# Side-chain swaps in a minibinder against a RelE/ParE family toxin

The starting design was an 89-residue minibinder that laid an N-terminal loop and two helices against its target, a type II toxin-antitoxin system RelE/ParE family toxin from Bacillota. All structures were predicted, and every judgment of binding was computed from them rather than measured.

Target sequence: MRVQWRSSAIKSLLELDNWRASLELPSIAGYLKNTIHSYFEQQDFSVYIPGRHVLIRNLPVDLRMVLISVGKSDPYKVFYRIVDNSIEIFLIRHPNQRPL

Starting design: DEDEIITDSEFLALLRENKRELISEFRERIESGDISRSELQNIINSVQEQKDQMVEYRRSADEDDDEIIEDILEELEEFLEFLQRAANQ

The binder's loop ran along target residues Q4 to S8, forming backbone hydrogen bonds. Its first helix lay across target I10, L14, A21 and K33, while its second passed over the target loop from E24 to S27. Each trial modified the working design, meaning the best one found so far.

## Trial 1: L to F at position 14, N to L at position 18

These swaps were predicted to destabilize the complex greatly. Binder F14 met target L14 more fully than the leucine had. Binder L18 also touched L14 but lacked the asparagine's hydrogen bond to target N18, and binder F26 left target A21. The added hydrophobic surface may not have repaid these losses.

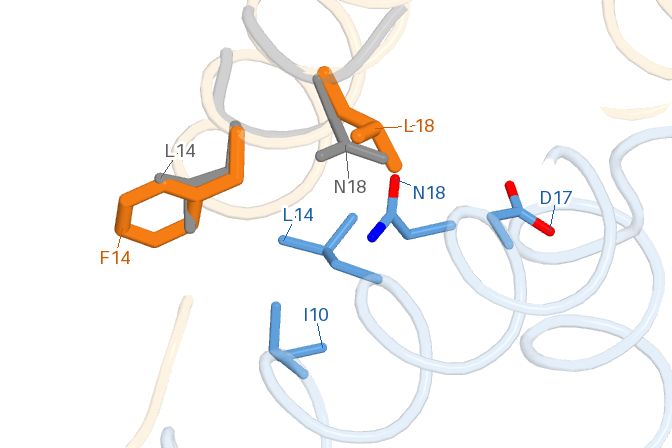
L to F at position 14 and N to L at position 18, with old side chains gray, new ones orange, and target I10, L14, D17 and N18 blue. Throughout, dashed lines are the polar contacts of just the one model drawn; the discussion ignores those that don't recur across predictions.

## Trial 2: F to H at position 11

The predicted effect was strongly negative. Binder F11 had rested against target I10, A29, G30 and K33, whereas the histidine variant could not be placed reliably. A smaller, more polar ring probably suited this largely nonpolar patch poorly.

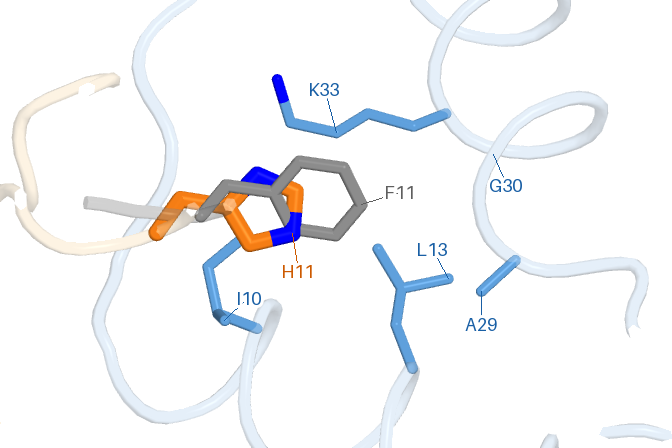
F to H at position 11, with target I10, A29, G30 and K33.

## Trial 3: L to K at position 14, N to I at position 18

This pair had a large negative predicted effect, and no dependable arrangement emerged. Lysine put a charge where leucine had grazed target I10 and L14, and isoleucine could not hydrogen-bond to target N18. Either change could have been responsible.

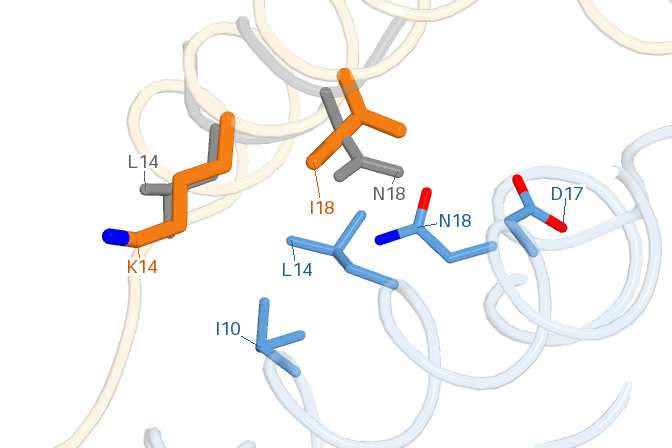
L to K at position 14 and N to I at position 18, with target I10, L14, D17 and N18.

## Trial 4: S to A at position 46

The swap was predicted to stabilize the complex and entered the working design. Like serine, alanine sat against target P26, whose nonpolar ring plausibly preferred a methyl group to a hydroxyl. Binder N42 and Q50 gained packing against target E24 and P26, respectively, although binder R29 lost its salt bridge to E24.

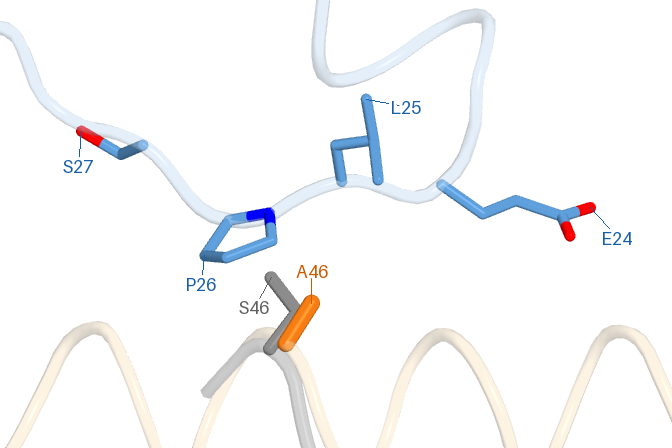
S to A at position 46, with target E24, L25, P26 and S27.

## Trial 5: F to Q at position 11, L to I at position 15

Together, the swaps were predicted to destabilize the complex severely, and the binder's placement became uncertain. Glutamine removed the ring beside target I10 and K33, while isoleucine reshaped a residue that had only brushed target L14, D17 and A29. Trial 2 suggested the ring mattered, but the two effects were not separated.

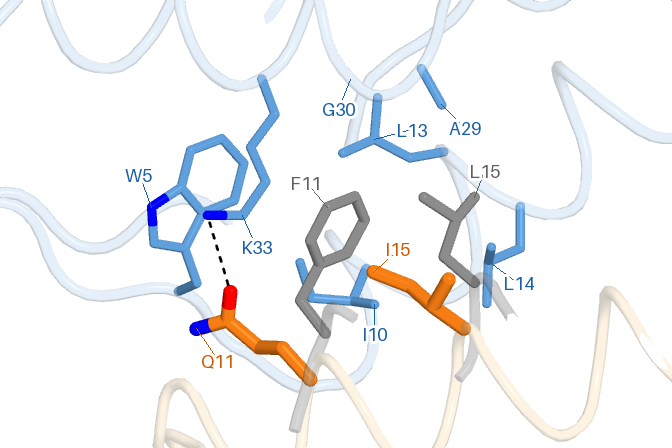
F to Q at position 11 and L to I at position 15, with target I10, L14, A29, G30 and K33.

## Trial 6: Q to N at position 53, S to D at position 60

The predicted effect was about neutral, and neither swap was kept. The shorter amide at position 53 preserved the hydrogen bond to the target S27 backbone but gave up contact with I28. Binder S60 had scarcely reached target N34 and D60 found no consistent partner, so little seemed to be at stake there.

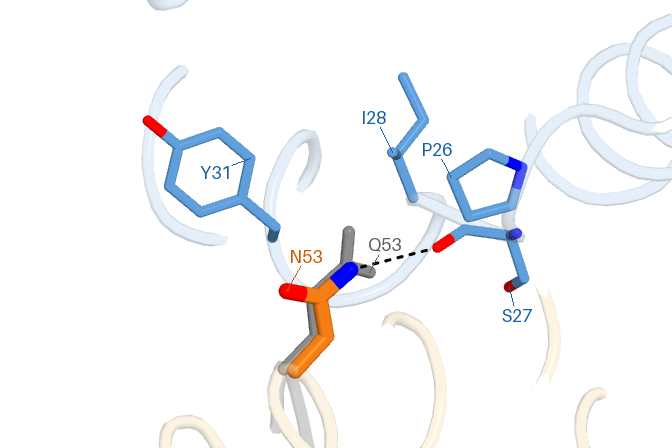
Q to N at position 53, with target P26, S27, I28 and Y31.

## Trial 7: N to H at position 18, L to K at position 22

A large negative effect was predicted. Binder H18 lay against target L14 and D17 without the former hydrogen bond to target N18. Binder K22 bonded to that residue instead, but gave up the leucine's packing on target A21. Binder F26 also left A21, so lost nonpolar contact may have contributed.

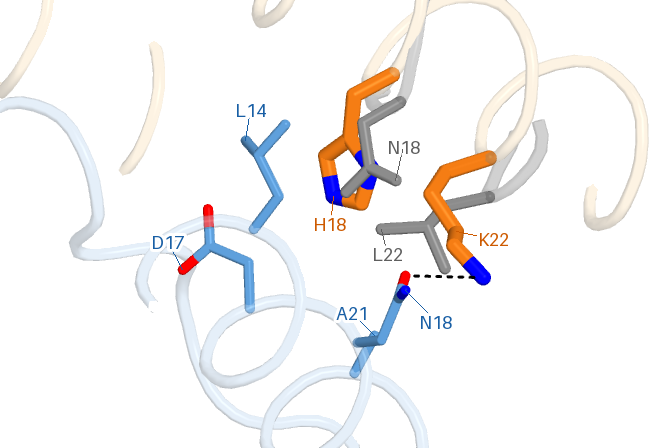
N to H at position 18 and L to K at position 22, with target L14, D17, N18 and A21.

## Trial 8: E to P at position 4, Q to N at position 50

The predicted effect was positive, and both swaps were carried forward. Binder P4 kept the backbone-to-backbone hydrogen bond with target S7 and added packing there. Binder N50 only skimmed target S27, where glutamine had contacted both P26 and S27. Proline may have stiffened the loop in its bound shape, although neither swap was tested alone.

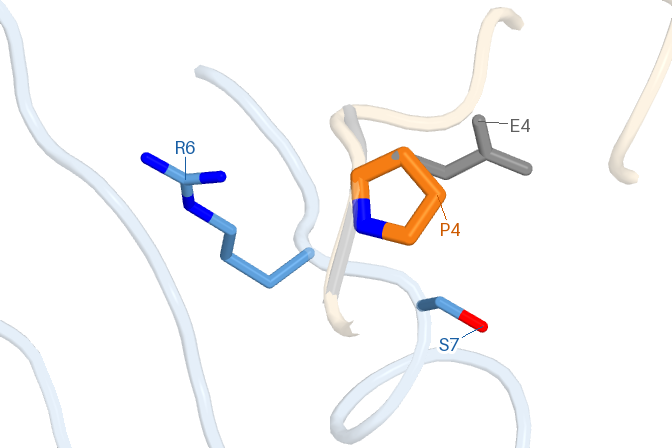
E to P at position 4, with target R6 and S7.

## Trial 9: I to V at position 5, N to R at position 50

This combination was predicted to destabilize the complex greatly. Valine, though smaller, retained the isoleucine's contacts with target Q4 and R6, and arginine engaged target S27 more than asparagine had. Binder F26 lost target A21, but the contacts offered no clear account of so large a decline.

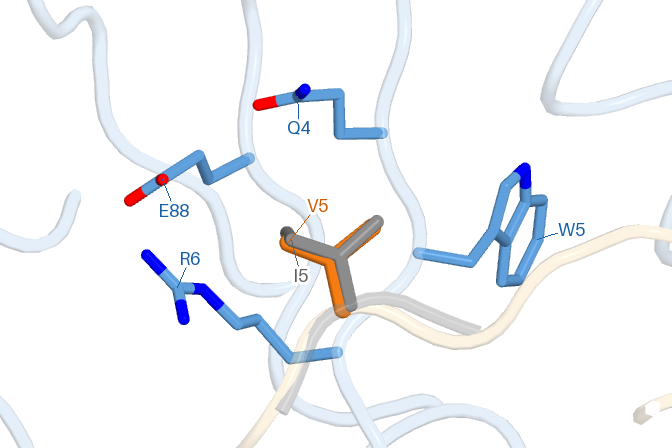
I to V at position 5, with target Q4, W5, R6 and E88.

## Trial 10: D to W at position 1, L to W at position 22

The two tryptophans had a strongly negative predicted effect. Position 1 had no persistent target contact before or after, and binder W22 sat on target A21 as leucine had. Extra bulk or the lost charge might have mattered, but the contacts left the result unexplained.

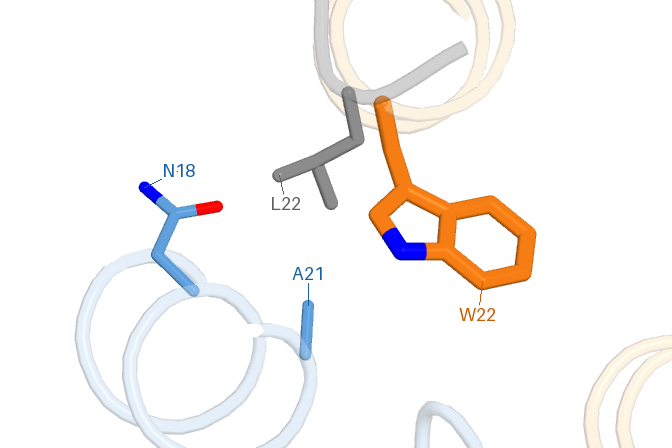
L to W at position 22, with target N18 and A21.

## Trial 11: D to T at position 3, N to A at position 42

The pair was predicted to destabilize the complex. Binder T3 hydrogen-bonded to the target S7 and S8 side chains but lost the aspartate's bonds to their backbone and its packing on R6 and S8. Binder A42 gave up a hydrogen bond to target E24. New salt bridges from binder E2 to target R6 and R81 apparently did not compensate.

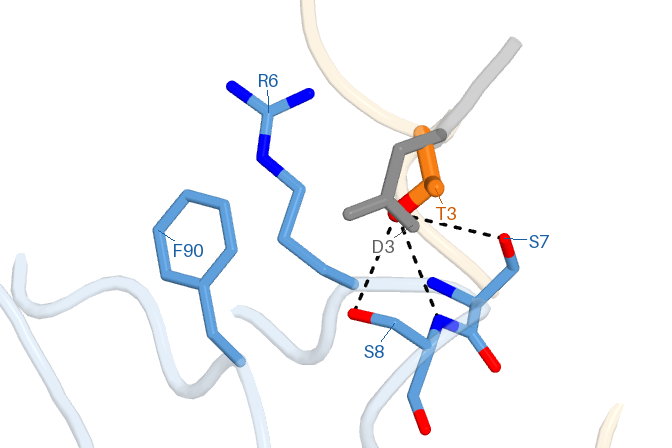
D to T at position 3, with target R6, S7, S8 and F90.

## Trial 12: F to I at position 11

Here the predicted effect was large and negative. Isoleucine kept contact with target I10 and K33 and reached W5, but no longer touched A29 or G30. Hydrophobicity alone thus seemed insufficient, perhaps because a branched chain could not span the surface as a flat ring did.

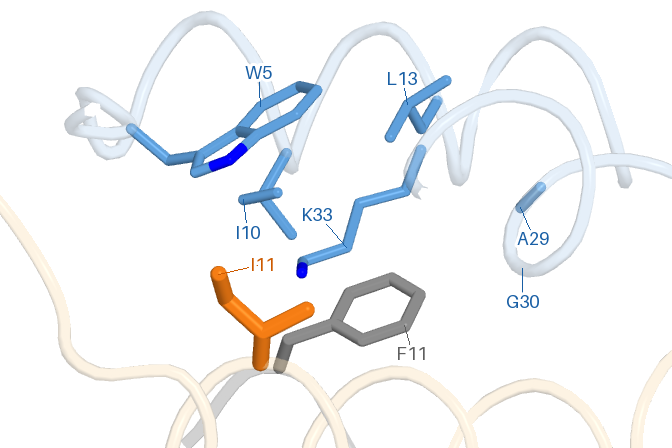
F to I at position 11, with target W5, I10, A29, G30 and K33.

## Trial 13: D to N at position 3, F to Y at position 11

These swaps were predicted to stabilize the complex, and both joined the working design. Binder N3 preserved the aspartate's hydrogen bonds to the target S7 and S8 backbone. Binder Y11 kept a ring against target I10 and K33, exchanging packing on A29 and G30 for a hydrogen bond to the G30 backbone. That bond may have helped, though the gain belonged to the pair. It came despite binder K19 losing target S27 and binder Y57 losing G30 and N34.

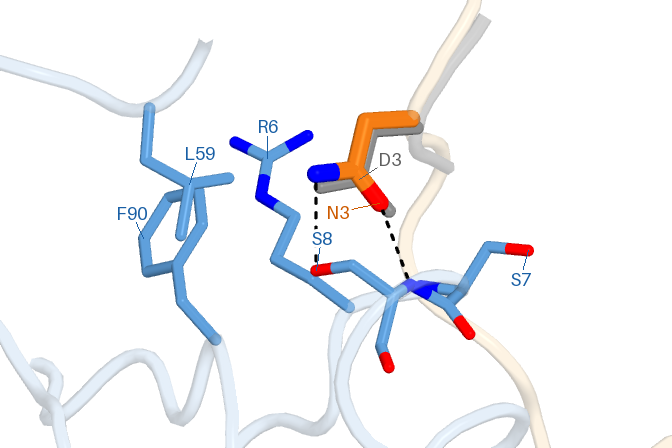
D to N at position 3, with target R6, S7, S8, L59 and F90.

## Trial 14: L to I at position 15, N to H at position 50

A strongly negative effect was predicted. Binder I15 met target L14 more fully than leucine had, while binder H50 replaced the asparagine's hydrogen bond to the target S27 backbone with simple packing. That loss, or a β-branched residue within the helix, may have outweighed a new salt bridge between binder K19 and target D17.

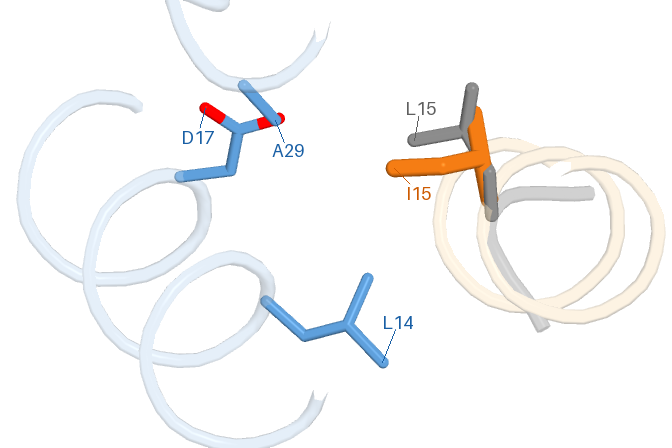
L to I at position 15, with target L14, D17 and A29.

## Trial 15: Y to K at position 11, R to H at position 29

The swaps were predicted to destabilize the complex severely, leaving no trustworthy model of the interface. Binder R29 had only grazed target E24, so the likelier cause was putting a flexible, charged chain in place of the ring that engaged target I10, G30 and K33.

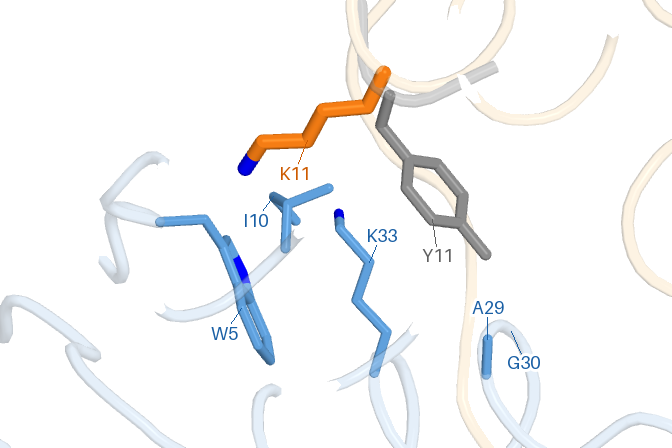
Y to K at position 11, overlaid on the earlier design's pose, with target I10, A29, G30 and K33.

## Trial 16: E to R at position 39

Predicted stability was essentially unchanged, and the swap was not kept. Arginine maintained packing on target E24 and turned a pairing of like charges into a salt bridge. Competition from water may have limited the value of that bridge.

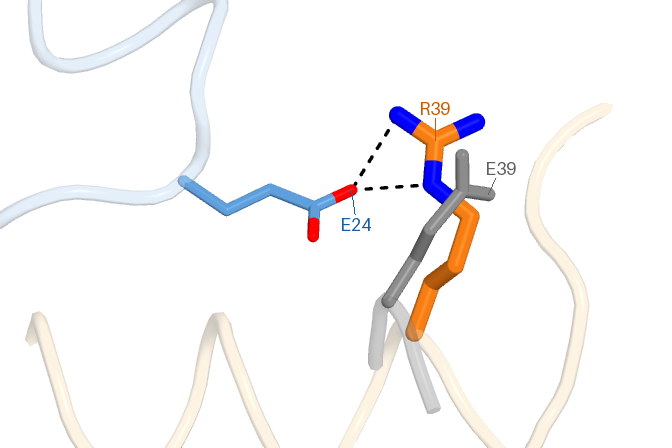
E to R at position 39, with target E24.

## The final design and what the predictions favor

The best design was that of trial 13, whose complex was predicted to be far more stable than the starting one. It carried D to N at position 3, E to P at position 4, F to Y at position 11, S to A at position 46 and Q to N at position 50.

Final design: DENPIITDSEYLALLRENKRELISEFRERIESGDISRSELQNIINAVQENKDQMVEYRRSADEDDDEIIEDILEELEEFLEFLQRAANQ

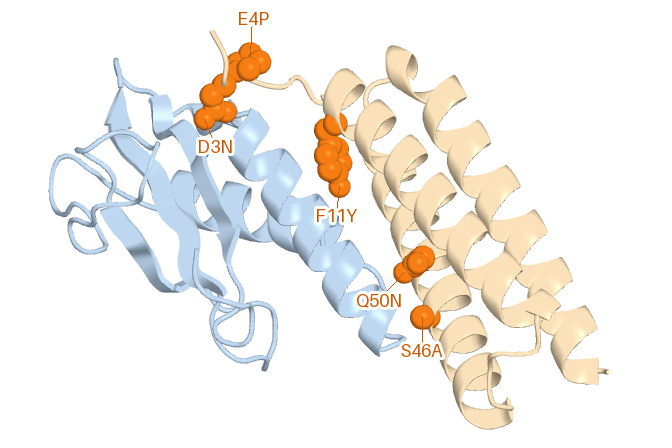
The final complex, with the target pale blue, the binder pale orange and side chains that differ from the start as orange spheres.

The predictions favor a binder loop that hydrogen-bonds along target W5 to S8, with asparagine or aspartate at position 3, proline at 4 and isoleucines retained at 5 and 6. Most clearly, they favor tyrosine or phenylalanine at binder position 11, against target I10, G30 and K33. They also support keeping binder N18 to bond with target N18 and binder L22 to cover target A21, although these positions changed only in paired swaps. Along the target's E24 to S27 loop, they favor alanine at binder position 46 and are consistent with hydrogen-bonding amides at 42, 50 and 53.

The predictions argue against histidine or nonaromatic residues at position 11, and against combinations that remove the amide at 18 or put charge or bulk at 22. Added salt bridges brought no evident predicted gain, whereas the retained swaps preserved the loop's backbone hydrogen bonds and the aromatic ring on the first helix.